The target is a bacterial PIN domain-containing protein.

Target sequence: MIKRVFIDTDIILDVALAREPFFTASKIILAMAENNIIIGNISSNCVANIYYILRKSGGDNKARKFILNIVKYITVIVINHRNVLDSLRSKFSDFEDALQHSSAVENQCEYIITRNIEDYKNAKIKVLLPEEFIGMF

Starting minibinder sequence: EKKELKEKLEKFFNRHFEELVKAVERGDFEKVILFWGFKNPSVEALKKRRKEFFEILDELEKR

Folding the sequences together gives this model.
Amino acid sequence: MIKRVFIDTDIILDVALAREPFFTASKIILAMAENNIIIGNISSNCVANIYYILRKSGGDNKARKFILNIVKYITVIVINHRNVLDSLRSKFSDFEDALQHSSAVENQCEYIITRNIEDYKNAKIKVLLPEEFIGMF
Amino acid sequence: EKKELKEKLEKFFNRHFEELVKAVERGDFEKVILFWGFKNPSVEALKKRRKEFFEILDELEKR
């Protein structure tokens, strides 16, 4: 069975902004999604944050082109009312991470791929560094 | 299965690096954005990055 994974915002930003030393492993995660080795997911609130950061870094045109390209092979999943309530009631220290986690659970993601393992210590889904996920294969 | 995964990703990255080198040489930075991100690499930087990708993929085969 192809694994469903949630891809944290920073993994996408590592690639878009060429952030060292994280770029290479993060690019492999996106390549796995592009080649249908995994079903990669991000939430709609993550897309908004990615756009804002990329717009400030390289302008509206570059931000839109990058995001339009990645959503061809990464599924954008919904943040709904229940996700908000679950997040507000959760013990997550970062509210955005709580939203991502709630959406990932609802969309049956088996893994969350992130560089910020500690931020997800209360997660119900297994949380892996990019290098750890790649090493499972 | 690990060998099959490695081969699939190697083929993918080899194809993309050929396209990226051509894009850099002709100044097609819109194509560079699609595969590399916002920084404009040199051809030497692309070759170094390709080596890094294959080193990680070789690690998959050893496991």

All structures and binding changes here are computed predictions, not measurements.

## Candidate 1: F35→I

What happens when F35→I removes a ring from the binder's second helix?

Result: The swap is predicted to be harmless, and the starting design remains the incumbent. Both residues hydrogen-bond to target K27 through the backbone, which needs no ring.

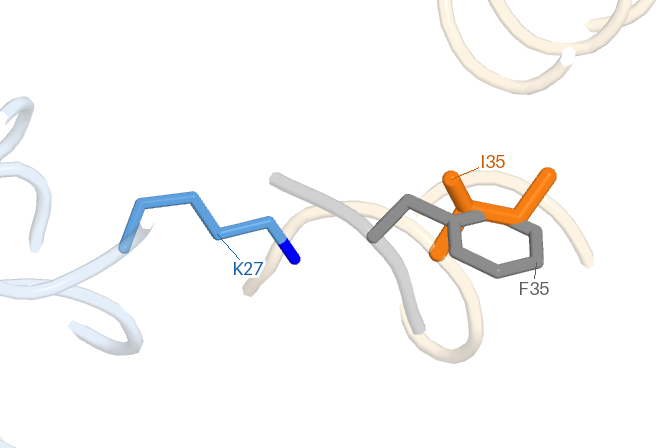
F35→I beside target K27, with the old side chain gray, the new one orange and target residues blue. In every panel, a dashed line is a polar contact in that particular model; the text follows the consensus of the predictions, so the two can differ.

## Candidate 2: E30→Q

Does E30→Q, which removes a charge from the same helix, matter?

Result: It scores about level with the incumbent and is not kept. A salt bridge to target K65 becomes a hydrogen bond with some packing, apparently a fair exchange.

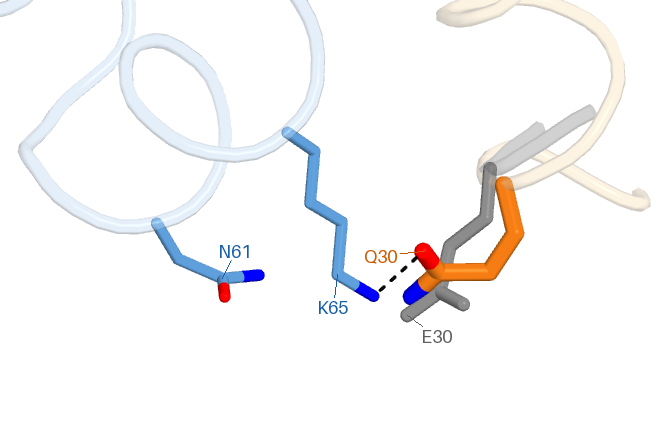
E30→Q with target N61 and K65.

## Candidate 3: F12→K

How does F12→K fare in the binder's first helix?

Result: It is expected to reduce affinity sharply. F12 lies against target A31, E34 and N35, whereas the lysine variant cannot be placed reliably. A flexible, charged chain probably substitutes poorly for the ring's broad surface.

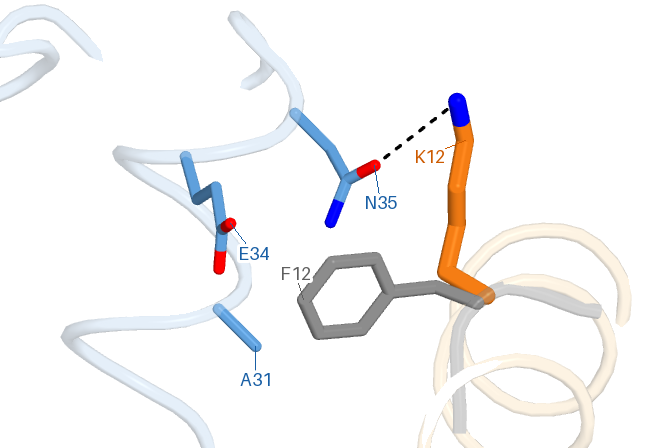
F12→K with target A31, E34 and N35.

## Candidate 4: E1→M and I56→F

What follows from E1→M at the binder's N-terminus and I56→F in its third helix?

Result: The pair is expected to enhance affinity, and this candidate becomes the incumbent. Where E1 has no stable partner, M1 meets target F137 through packing and a backbone hydrogen bond. F56 keeps isoleucine's contacts with target T24 and I28 while reaching A25, E131 and I134. Either swap, or both, could be responsible.

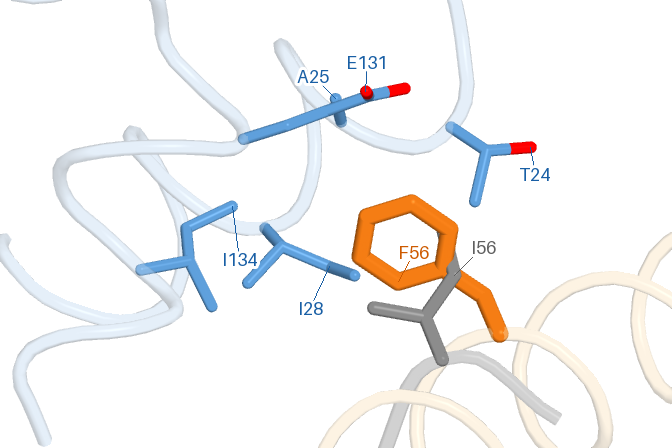
I56→F with target T24, A25, I28, E131 and I134.

## Candidate 5: F13→G

What if F13→G removes a side chain from the first helix?

Result: The candidate scores below the incumbent. F13 covers target K27, I28 and A31, while glycine makes no lasting contact. Binder H16 picks up K27, but apparently cannot offset the lost packing and glycine's tendency to loosen helices.

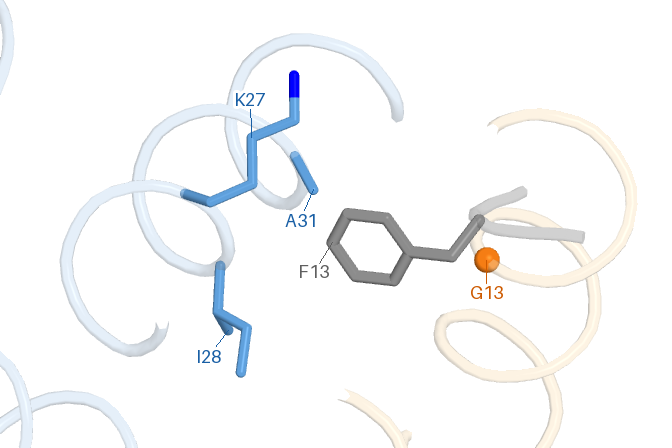
F13→G with target K27, I28 and A31.

## Candidate 6: F13→D

And what about F13→D at the same position?

Result: The swap is predicted to be very harmful. Aspartate also gives up target K27, I28 and A31. The larger penalty may reflect the cost of putting a charge beside a mostly nonpolar patch.

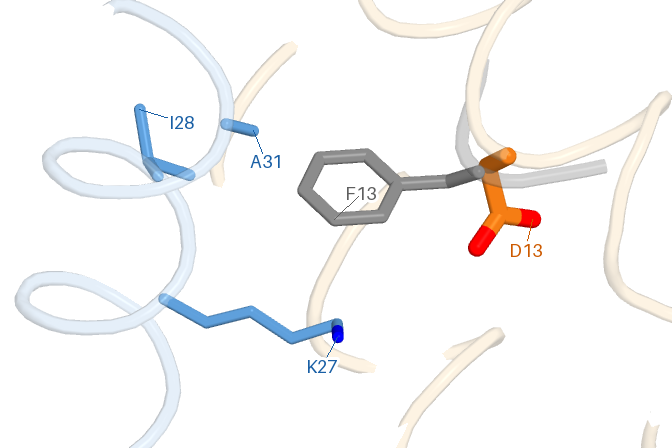
F13→D with target K27, I28 and A31.

## Candidate 7: E30→V and F56→I

How does E30→V do alongside the reversal F56→I?

Result: Together they are expected to reduce affinity. Valine only grazes target K65 and cannot form the salt bridge, while isoleucine retreats to target T24 and I28. This fits a useful role for the ring at binder position 56, though neither swap is tested alone.

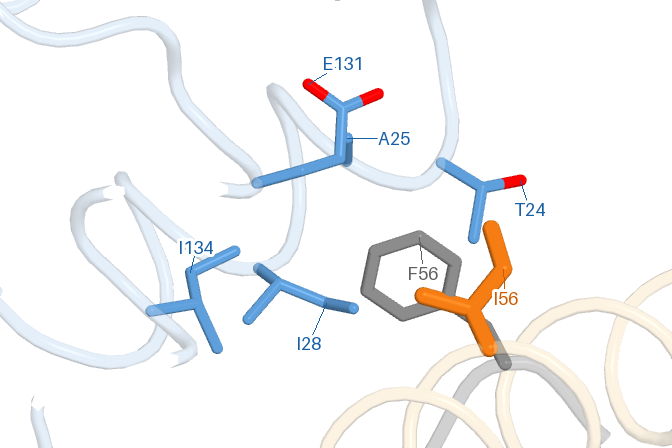
F56→I with target T24, A25, I28, E131 and I134.

## Candidate 8: K2→L and F53→D

What comes of K2→L near the N-terminus with F53→D in the third helix?

Result: This candidate scores below the incumbent. L2 retains a backbone hydrogen bond to target F137 and adds packing there. D53 gains a hydrogen bond to target T24 and a salt bridge to K27, but loses the ring's contacts with F23 and I28. The new polar bonds may not repay that lost nonpolar cover.

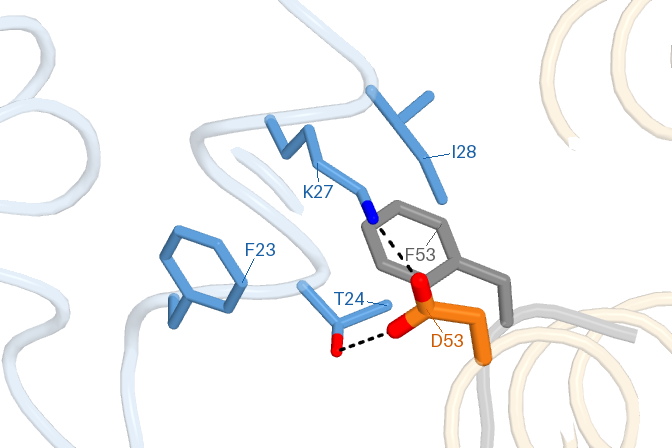
F53→D with target F23, T24, K27 and I28.

## Candidate 9: R49→M and F53→H

How does the third helix take R49→M with F53→H?

Result: The combination is predicted to be harmful. M49 stays against target F23 but lacks arginine's salt bridge to E20 and hydrogen bond to T24. Histidine, smaller and more polar than phenylalanine, keeps target F23 and T24 but misses K27 and I28. Either loss could matter.

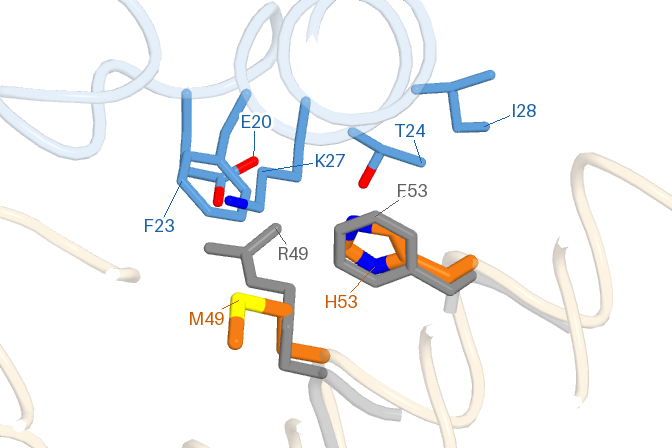
F53→H and R49→M with target E20, F23, T24, K27 and I28.

## Candidate 10: M1→A and L9→W

What if M1→A trims the first residue while L9→W adds bulk to the first helix?

Result: The candidate scores far below the incumbent. Beforehand, M1 holds target F137 and L9 rests on target I37; afterwards, no reliable binding arrangement emerges. Tryptophan may crowd the interface, but the methionine's removal could also contribute.

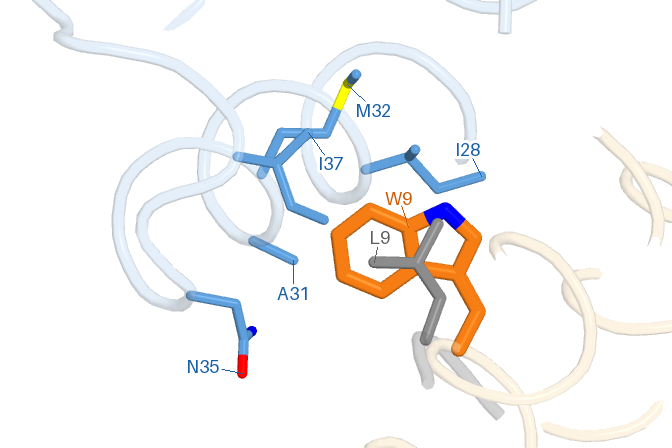
L9→W with target I28, A31, M32, N35 and I37.

## Candidate 11: I33→L and E52→K

Do I33→L in the second helix and E52→K in the third shift the balance?

Result: They are expected to leave affinity about unchanged, and neither is kept. Leucine retains target K62 and adds K65. Binder position 52 only skims the target with either charge, which may explain its tolerance.

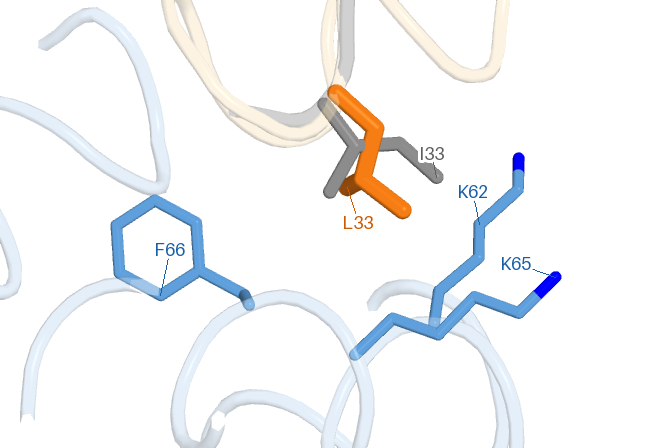
I33→L with target K62, K65 and F66.

## Candidate 12: L5→F

What does L5→F do early in the first helix?

Result: It is predicted to be helpful and joins the incumbent. Phenylalanine preserves leucine's contacts with target I37 and F137 and extends to M32, plausibly filling this hydrophobic patch better. Binder M1 also gains a backbone hydrogen bond to target G135.

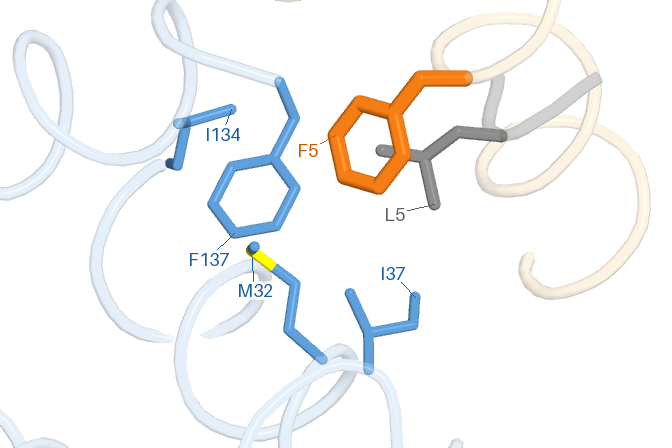
L5→F with target M32, I37, I134 and F137.

## Candidate 13: L9→E and R49→A

Where does pairing L9→E with R49→A lead?

Result: The pair is expected to reduce affinity greatly, and the binder's placement becomes uncertain. L9 sits lightly against target I28, M32 and I37, probably poor surroundings for a charge. Alanine, meanwhile, cannot replace R49's salt bridge to target E20. The two effects cannot be separated.

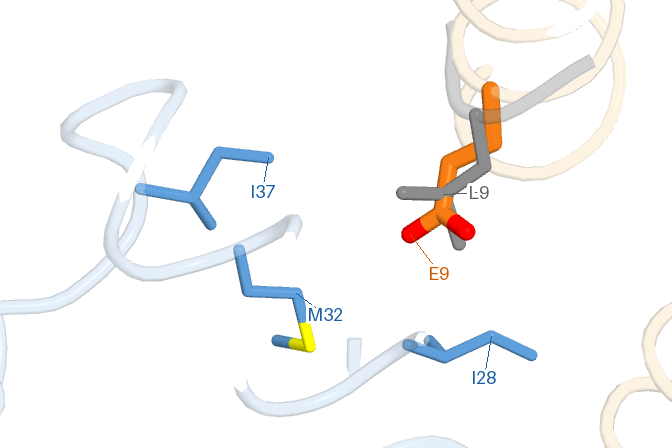
L9→E, overlaid on the earlier design's pose, with target I28, M32 and I37.

## Candidate 14: F35→E

How does the second helix respond to F35→E?

Result: The candidate scores below the incumbent. The backbone hydrogen bond to target K27 survives, but the packing that F35 now makes with target F66 and N69 disappears. These contacts alone do not establish the cause.

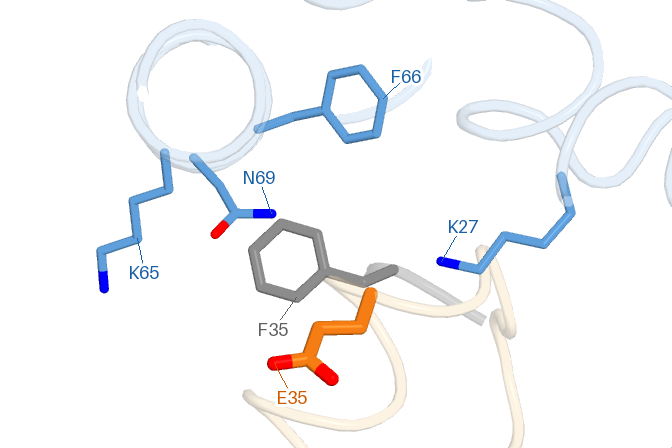
F35→E with target K27, K65, F66 and N69.

## Candidate 15: F12→S and R49→M

What happens when F12→S accompanies R49→M?

Result: The swaps are predicted to be very harmful. Serine offers a hydrogen bond to target N35 in place of packing across A31, E34 and N35. Methionine again forfeits the salt bridge to target E20. Candidate 3 suggests that losing the ring accounts for at least part of the drop.

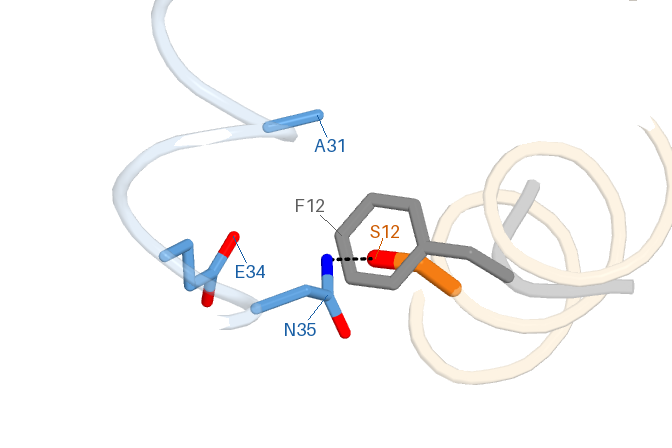
F12→S with target A31, E34 and N35.

## Candidate 16: F38→I

Does F38→I, in the loop after the second helix, make a difference?

Result: It scores above the incumbent and is carried forward. Although F38 touches the target in the starting design, neither residue does so consistently at this stage. Elsewhere, binder F5 gains target I134 and binder M1 loses target G135, so the contacts offer no clear explanation.

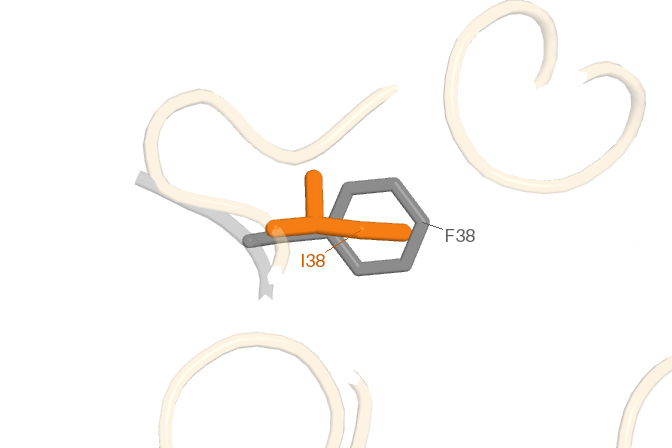
F38→I, with no target residue near enough to draw.

## Candidate 17: F13→M and F35→D

What is the effect of replacing two rings through F13→M and F35→D?

Result: The pair is predicted to be harmless, and the incumbent stays. M13 only brushes target A31, where F13 packs against I28 and A31. D35 keeps the backbone bond to target K27 but loses F66 and N69. Methionine's nonpolar character may suit position 13, but the contacts do not explain why this pair is tolerated when F35→E is not.

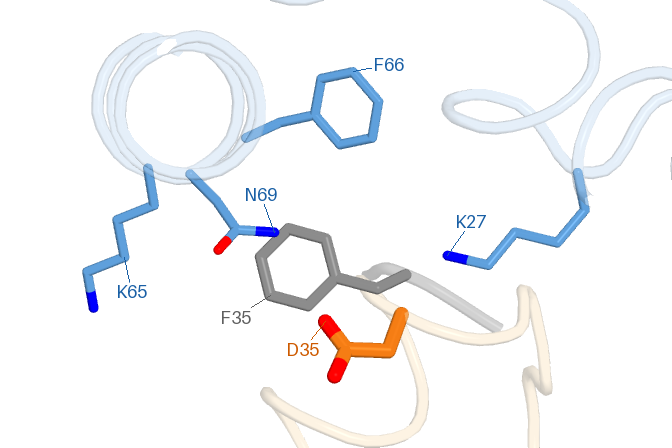
F35→D with target K27, K65, F66 and N69.

## What the target asks of a binder

The best design is candidate 16, which carries E1→M, L5→F, F38→I and I56→F. It scores far above the start and has a confidently predicted interface.

Final sequence: MKKEFKEKLEKFFNRHFEELVKAVERGDFEKVILFWGIKNPSVEALKKRRKEFFEFLDELEKR

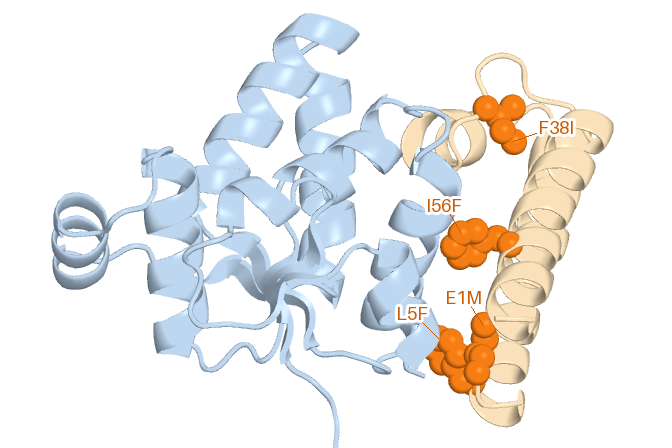
The final complex, with the target pale blue, the binder pale orange and side chains that differ from the start as orange spheres.

The predictions favor broad nonpolar coverage from the binder's first and third helices. In the first, they favor phenylalanine at position 5 against target M32, I37 and F137, phenylalanine at 12 against target A31, E34 and N35, and a sizeable nonpolar residue at 13. In the third, paired swaps point to phenylalanines at 53 and 56 around target T24 and I28, with arginine at 49 reaching target E20.

Elsewhere on the binder, position 30 accepts glutamate or glutamine beside target K65, position 35 keeps its backbone bond with every side chain tried, and isoleucine is preferred to phenylalanine at 38. The predictions argue against lysine at 12, glycine or aspartate at 13 and glutamate at 35. With less certainty, they also discourage tryptophan or glutamate at 9, and trading the rings at 12 and 53 for polar contacts.